Q: What surface does this nanobody cover on its target, a DUF1883 domain-containing protein from Propionispira?

A: A patch of strands and loops at the end of a short helix, rich in aromatic side chains. Nothing here is measured: every structure and outcome is a computed prediction.

Q: Here is the target: MNFIKYDLGPVAGGNKVRVTLDIQANVMLMDRMNFSLYNDSLAFKYFGGYYKNSPVTIDVPDTDHWYVIIDLGGAAGPVKTTCSVIS

And the starting nanobody: QVQLVESGGGLVQAGGSLRLSCAASGRTDSINVVGWFRQAPGKEREFVAAILWFSGSAYYADSVKGRFTISRDNAKNTVYLQMNSLKPEDTAVYYCAALVSKGGTMSDPKDYDYWGQGTQVTVSS

This is the structural model for those sequences.
Amino acid sequence: MNFIKYDLGPVAGGNKVRVTLDIQANVMLMDRMNFSLYNDSLAFKYFGGYYKNSPVTIDVPDTDHWYVIIDLGGAAGPVKTTCSVIS
Amino acid sequence: QVQLVESGGGLVQAGGSLRLSCAASGRTDSINVVGWFRQAPGKEREFVAAILWFSGSAYYADSVKGRFTISRDNAKNTVYLQMNSLKPEDTAVYYCAALVSKGGTMSDPKDYDYWGQGTQVTVSS
Repeated sequence: MNFIKYDLGPVAGGNKVRVTLDIQANVMLMDRMNFSLYNDSLAFKYFGGYYKNSPVTIDVPDTDHWYVIIDLGGAAGPVKTTCSVIS
Repeated sequence: QVQLVESGGGLVQAGGSLRLSCAASGRTDSINVVGWFRQAPGKEREFVAAILWFSGSAYYADSVKGRFTISRDNAKNTVYLQMNSLKPEDTAVYYCAALVSKGGTMSDPKDYDYWGQGTQVTVSS
């Protein structure tokens, strides 16, 4: 699969993730197990969705090890993205 | 609101193939995920496959991975489920569903907002 991954490590519930991007894309927050499922093309649980505008903010629901995935599908070419945890 | 209509079900011999269609209409720009589920008599509704509407990225239940392929036709707002190497245990009513909410569990039917009427697939020995 064609995607950009941000490994956020441990993030406390109640924080937010702020993502900037110069394309429209799926931006998905998922825990370690669900990233493994995503990467294996199996059903997974995520927060977020398809976003047409930047910046994107996603609430972190629980304290866990989190990833942000930006799913590019079949898109090609350079993409500018940033990702940070904010409170 | 979104309307979904399934078609393509039928009777097929084990080892055969069928292609299901899910035609979407209405506010299709609001769809995030389209999923296929199935329900055999006396069983709970079971996840089969899902596709991210805009990217076309596909995800599968373990039991169908390698045999089934979900895809979409951008021009027709239609999602397909190509079912190959069919087995009697694939016999069920197949439903397509649309998730328009922000996030969810792809395999959980409770997270899907809109549902089609279902199409019967019967696989004989």

With each chain numbered sequentially, how do they meet?

A: The binder's CDR2 lies against target Asn26, Met28 and Asp71, while CDR3 runs along target residues 43 to 51, making backbone hydrogen bonds. The start is our first running best.

Q: Binder Asn32, in CDR1, grazes target Tyr46, Gly49 and Tyr50. Good or bad for predicted binding: Asn32Tyr?

A: Bad, by a wide margin. The ring packs against those residues and target Asn26 and Met28, but binder Ser55 loses its hydrogen bond to target Asp71. The extra bulk may displace CDR2.

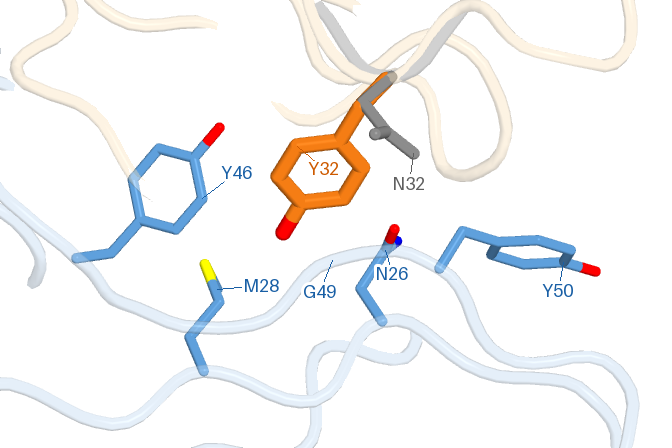
Asn32Tyr near target Asn26, Met28, Tyr46 and Tyr50, with the old side chain gray, the new one orange and target residues blue. The close-ups each come from a single predicted structure, whose polar contacts are dashed; the text follows the consensus of the predictions, so the two can differ.

Q: In CDR2, Leu52 rests on target Asn26, Met28 and Asp71, and Phe54 on target Tyr50. How would binding shift with Leu52Tyr + Phe54Ile?

A: It would likely weaken sharply. No reliable binding position emerges, so neither substitution can be singled out.

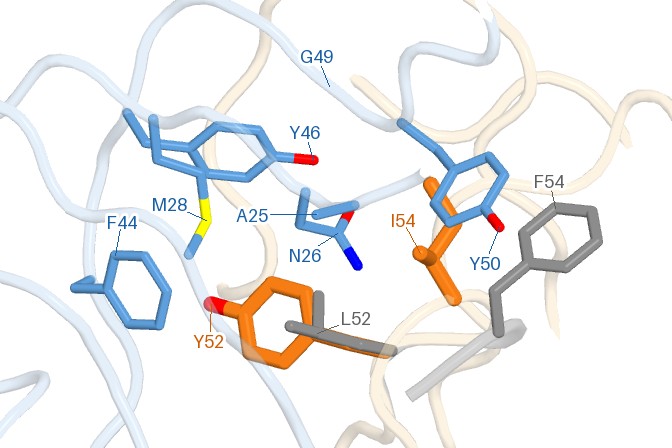
Leu52Tyr + Phe54Ile laid onto the earlier pose, near target Asn26, Met28 and Tyr50.

Q: Thr105, in CDR3, lies against target Lys45. How does Thr105Asp stack up against the running best?

A: Ahead of it in predicted binding, so it becomes the running best. Asp105 still touches that lysine, while binder Leu52 slips off target Asn26. A negative charge near the lysine plausibly helps, though no salt bridge appears.

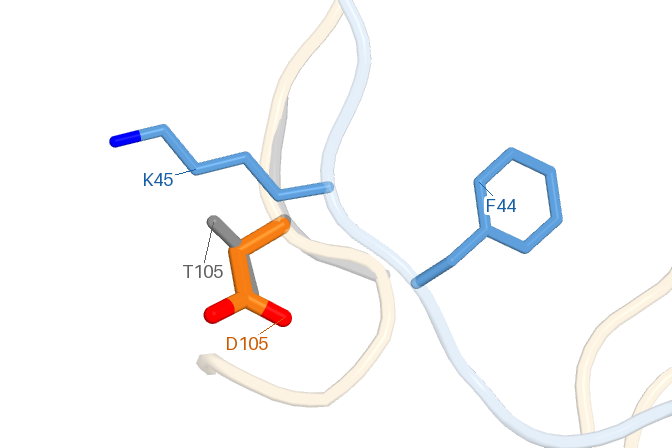
Thr105Asp beside target Phe44 and Lys45.

Q: Back to Asn32, with its light touch on target Tyr46, Gly49 and Tyr50. Is Asn32Gly an upgrade?

A: No, it's a predicted sideways move, and Asn32 stays. Glycine makes no lasting contact, suggesting that the asparagine contributes little in this design.

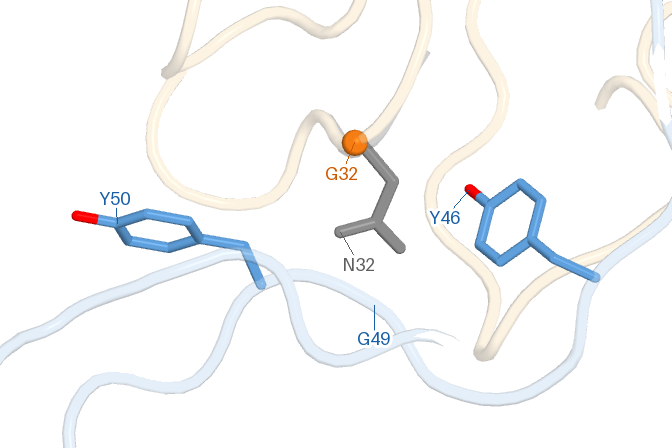
Asn32Gly near target Tyr46, Gly49 and Tyr50.

Q: In CDR3, Lys102 meets target Gly48, Asp105 meets target Lys45, and Ser107 brushes target Ala43. If the running best acquires Lys102Asn + Asp105Trp + Ser107Trp, which way does binding move?

A: Steeply downward, most likely. The mutant finds no dependable placement. Two tryptophans may overcrowd the loop, but there are no contacts to confirm that.

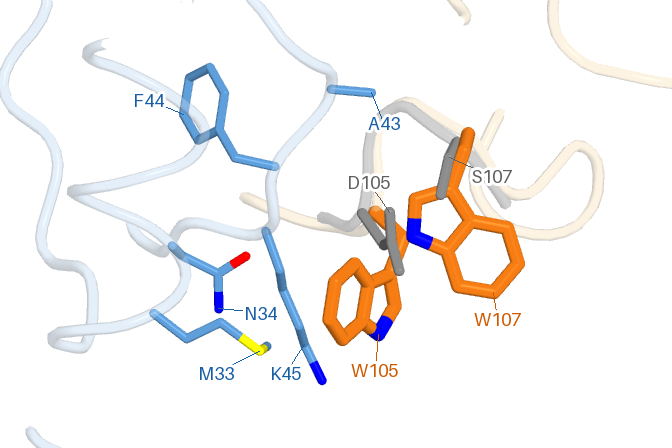
Asp105Trp and Ser107Trp near target Met33, Ala43, Phe44 and Lys45.

Q: Binder Ser57 and Tyr59, in CDR2, hydrogen-bond to target Asp71, and Tyr59 also covers target Tyr38, Ser41, Leu42 and Phe44. Binder Gly104 bonds backbone to backbone with target Tyr46. Would Ser57Tyr + Tyr59Arg + Gly104Ala strengthen binding?

A: No, it is expected to stay about the same. Tyr57 packs on target Met1 and Asp71 and bonds to the backbone of target Asn2. Arg59 keeps the packing and bonds to the backbone of target Tyr38, while Ala104 retains its backbone bond. The new contacts may simply offset the lost bonds to Asp71.

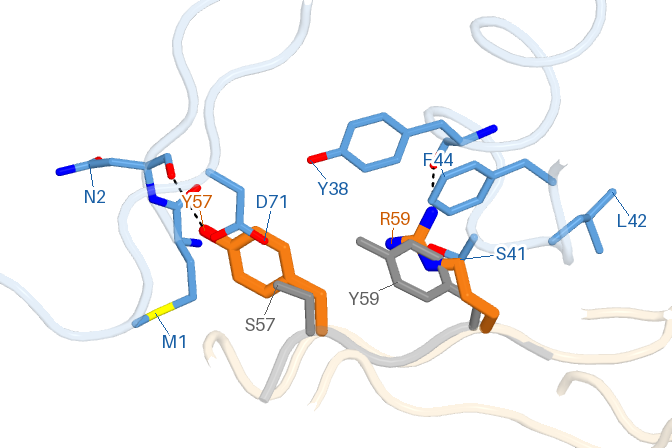
Tyr59Arg and Ser57Tyr near target Met1, Asn2, Tyr38 and Asp71.

Q: Binder Ser55 hydrogen-bonds to target Asp71, and Asp105 touches target Lys45. Good or bad: Ser55His + Asp105Trp?

A: Bad, according to the prediction. His55 gives up that bond to lie against target Tyr50 and Gly73, and Trp105 spreads over target Met33, Phe44 and Lys45. Binder Leu52 also leaves target Met28. Losing either the hydroxyl or the charge could be responsible.

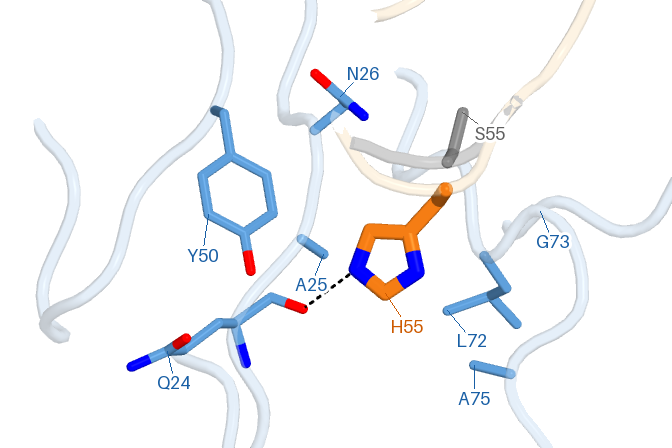
Ser55His near target Asn26, Tyr50 and Gly73.

Q: Leu52 sits on target Met28 and Asp71, Gly103 bonds to the backbone of target Gly48, and Asp105 meets target Lys45. How would binding shift with Leu52Tyr + Gly103Arg + Asp105Arg?

A: It would likely weaken a great deal, with no trustworthy pose. Arginine could repel target Lys45, but this is also another failure involving Tyr52, and the causes cannot be separated.

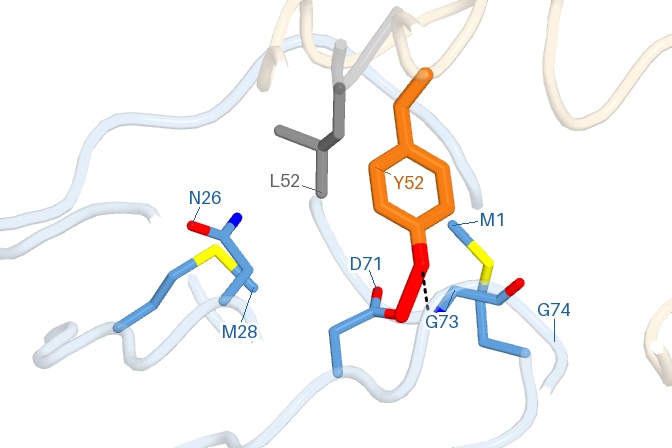
Leu52Tyr near target Asn26, Met28 and Asp71.

Q: How does Leu52Gly alone, removing the side chain that meets target Met28 and Asp71, stack up?

A: Behind the running best, as modelled. The nanobody docks differently, with Gly52 just brushing target Asp40. The leucine's hydrophobic bulk probably helps seat CDR2.

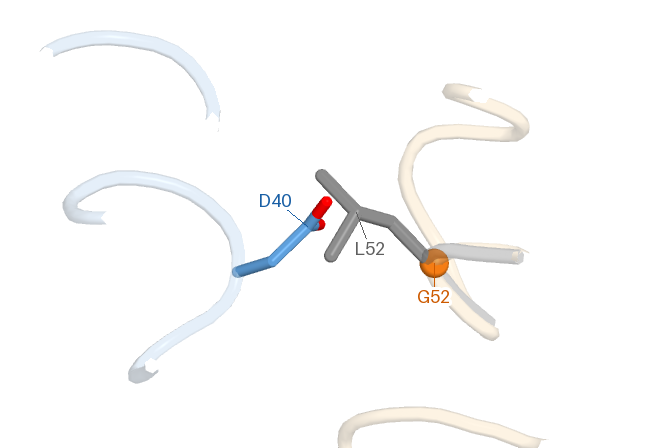
Leu52Gly near target Asp40, with the old binder laid onto the new pose.

Q: Ala58 grazes target Ser41, Tyr59 spans the patch around target Phe44 and bonds to target Asp71, and Asp105 meets target Lys45. Is Ala58Leu + Tyr59Ile + Asp105Glu an upgrade?

A: No, the prediction makes it a sideways move. Leu58 hardly engages. Ile59 lacks the hydrogen bond but packs on target Met1 and Ser41 through Phe44, and Glu105 stays on the lysine. Keeping the packing and the charge may be enough.

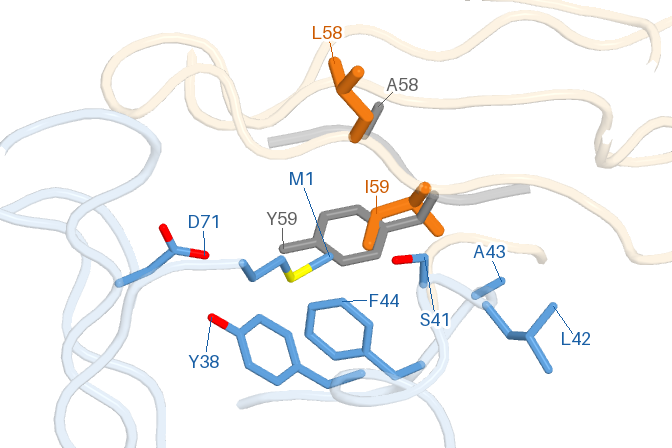
Tyr59Ile and Ala58Leu near target Met1, Ser41, Leu42 and Phe44.

Q: Binder Lys102 rests against target Gly48. With Lys102Asp, which way would binding move?

A: Probably nowhere. Asp102 only skims target Phe47 and Gly48. Since reversing the charge changes so little, this side chain seems peripheral.

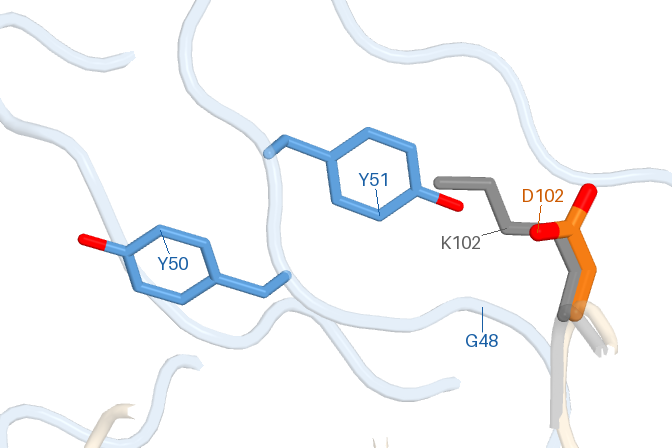
Lys102Asp near target Gly48, Tyr50 and Tyr51.

Q: Ala58 just reaches target Ser41, and Asp105 lies on target Lys45. Would Ala58Tyr + Asp105Tyr make binding stronger?

A: No, it is predicted to weaken greatly. Tyr58 makes only glancing contact with target Met1 and Ser41, while Tyr105 packs on target Phe44 and Lys45. Alongside the tryptophan mutants, this suggests that large rings suit position 105 poorly, though none is tested alone.

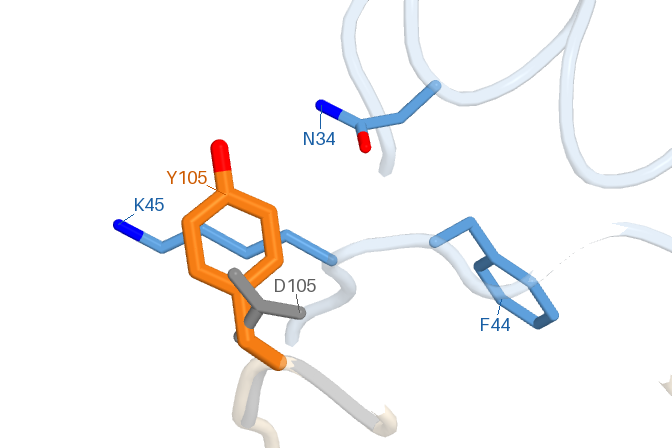
Asp105Tyr near target Asn34, Phe44 and Lys45.

Q: Leu52 contacts target Met28 and Asp71, and Ser107 grazes target Ala43. Good or bad: Leu52Phe + Ser107Ala?

A: Good, in the prediction, and this becomes the running best. Phe52 keeps those contacts and reaches target Asn26, Phe44 and Tyr46, while binder Asn32 gains hydrogen bonds to target Asn26 and Tyr46. Ala107 remains marginal. The ring plausibly fills a partly aromatic hollow, although its effect isn't isolated. The tyrosine mutants may have suffered from the extra hydroxyl or from their accompanying substitutions.

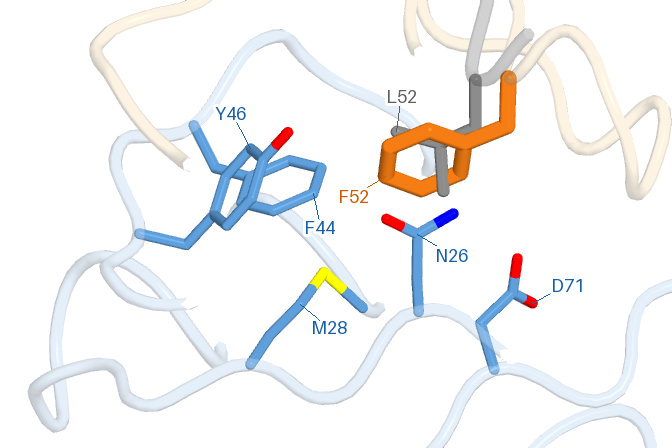
Leu52Phe among target Asn26, Met28, Phe44, Tyr46 and Asp71.

Q: Ser57 hydrogen-bonds to target Asp71, and Gly103 to the backbone of target Gly48. How would binding shift with Ser57Lys + Gly103Glu?

A: It would likely weaken badly, even though Lys57 forms a salt bridge with target Asp71. Glu103 touches target Phe47 but loses the backbone bond, and binder Asn32 and Phe52 both leave target Asn26. The loop may need glycine's flexibility, or the long lysine may disturb CDR2.

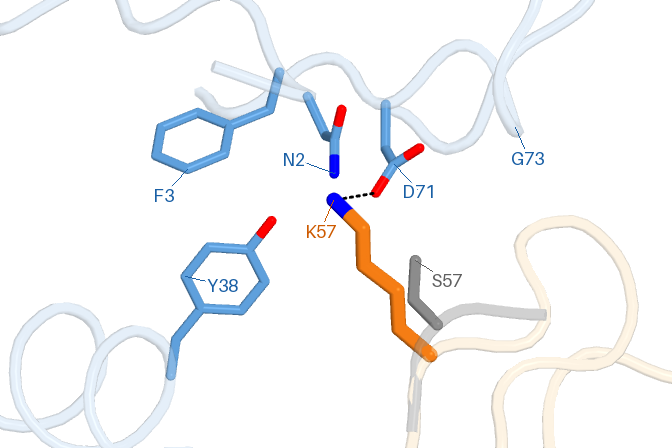
Ser57Lys near target Asn2, Tyr38 and Asp71.

Q: Leu99, Val100 and Ser101, in CDR3, make no persistent contact with the target. How does Leu99Arg + Val100Gly + Ser101Arg stack up?

A: Ahead in predicted binding, making it the running best. Arg99 hydrogen-bonds to target Tyr46, which binder Asn32 releases. Arg101 pairs its backbone with target Tyr50 and packs against that residue and target Lys52, despite the lysine's like charge. Gly100 stays clear of the target but may let the loop settle. Together they appear to extend the interface.

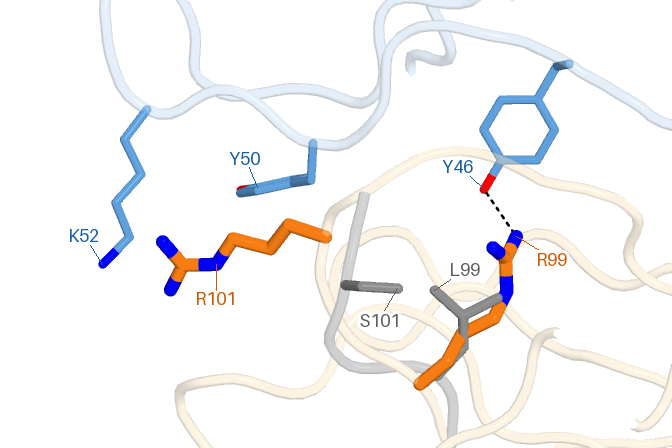
Ser101Arg and Leu99Arg near target Tyr46, Tyr50 and Lys52, with the old binder laid onto the new pose.

Q: Lys102 now skims target Tyr46, Gly48 and Gly49, Gly104 bonds to the backbone of target Tyr46, and Asp105 touches target Lys45. Is Lys102Gly + Gly104Ile + Asp105Ala an upgrade?

A: No, it is modelled as roughly level. Gly102 stays marginal, Ile104 keeps the backbone bond and adds packing on target Tyr46, and Ala105 still touches the lysine. Binder Arg99 loses its hydrogen bond. Gains and losses may cancel, and the charge at 105 seems dispensable in this combination.

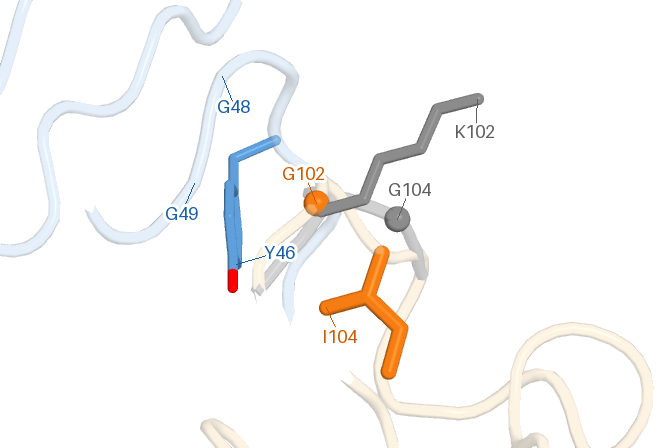
Gly104Ile and Lys102Gly near target Tyr46, Gly48 and Gly49.

Q: With only Gly104Val, at that backbone link to target Tyr46, which way would binding move?

A: Downward, most likely. The bond survives, but valine adds none of the packing seen with alanine or isoleucine. Those came with other substitutions, and the contacts don't really explain the drop.

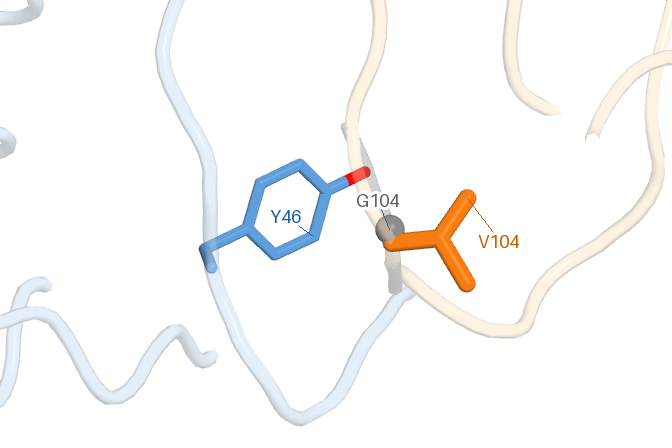
Gly104Val beside target Tyr46.

Q: Tyr59 now lies on target Met1, Tyr38, Ser41 and Phe44. Would Tyr59Trp make binding stronger?

A: No, it is expected to stay about the same. Trp59 adds contact with target Leu42 and a bond to the backbone of target Tyr38, but binder Phe52 loses touch with target Phe44. That looks like an even trade.

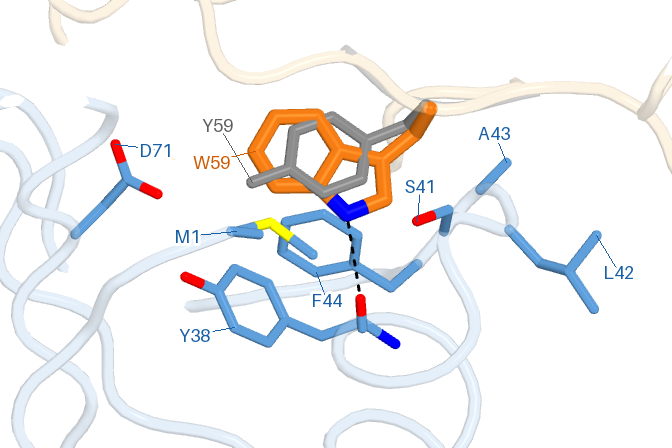
Tyr59Trp near target Met1, Tyr38, Leu42 and Phe44.

Q: Which design is best overall?

A: The one carrying Leu52Phe + Leu99Arg + Val100Gly + Ser101Arg + Thr105Asp + Ser107Ala. It is predicted to bind far better than the start, with a confidently modelled interface.

Its sequence is: QVQLVESGGGLVQAGGSLRLSCAASGRTDSINVVGWFRQAPGKEREFVAAIFWFSGSAYYADSVKGRFTISRDNAKNTVYLQMNSLKPEDTAVYYCAARGRKGGDMADPKDYDYWGQGTQVTVSS

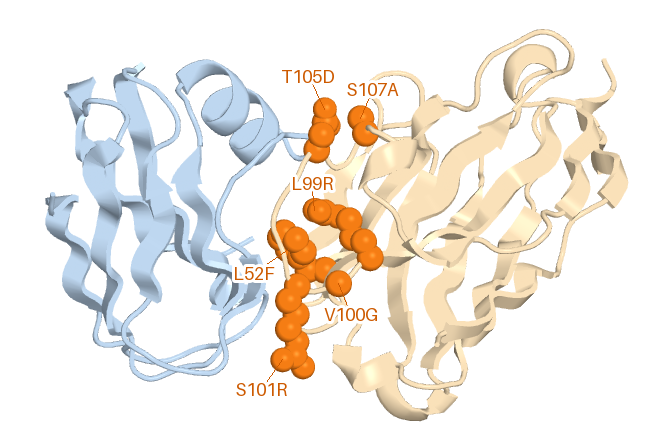
The whole final complex, with the target pale blue, the binder pale orange and side chains that differ from the start as orange spheres.

Q: What does this target want from a binder?

A: The predictions favor a hydrophobic side chain at binder 52, with phenylalanine in the best design, against target Met28, Phe44 and Tyr46. Small hydroxyl-bearing residues at 55 and 57 suit target Asp71. Position 59 tolerates varied side chains that cover the patch around target Ser41 and Phe44.

In CDR3, they favor backbone pairing of binder Arg101, Gly103, Gly104 and Met106 with target Tyr50, Gly48, Tyr46 and Phe44, respectively. Arg99 and Gly100 help as a set with Arg101, aspartate suits 105 beside target Lys45, and 102 is forgiving.

They argue against tyrosine at 32, glycine at 52 and valine at 104. On evidence from combined substitutions only, they also disfavor tyrosine at 52, large charged residues at 103 and big rings at 105. Extra contacts, even a salt bridge, bring no assured gain when existing ones are lost.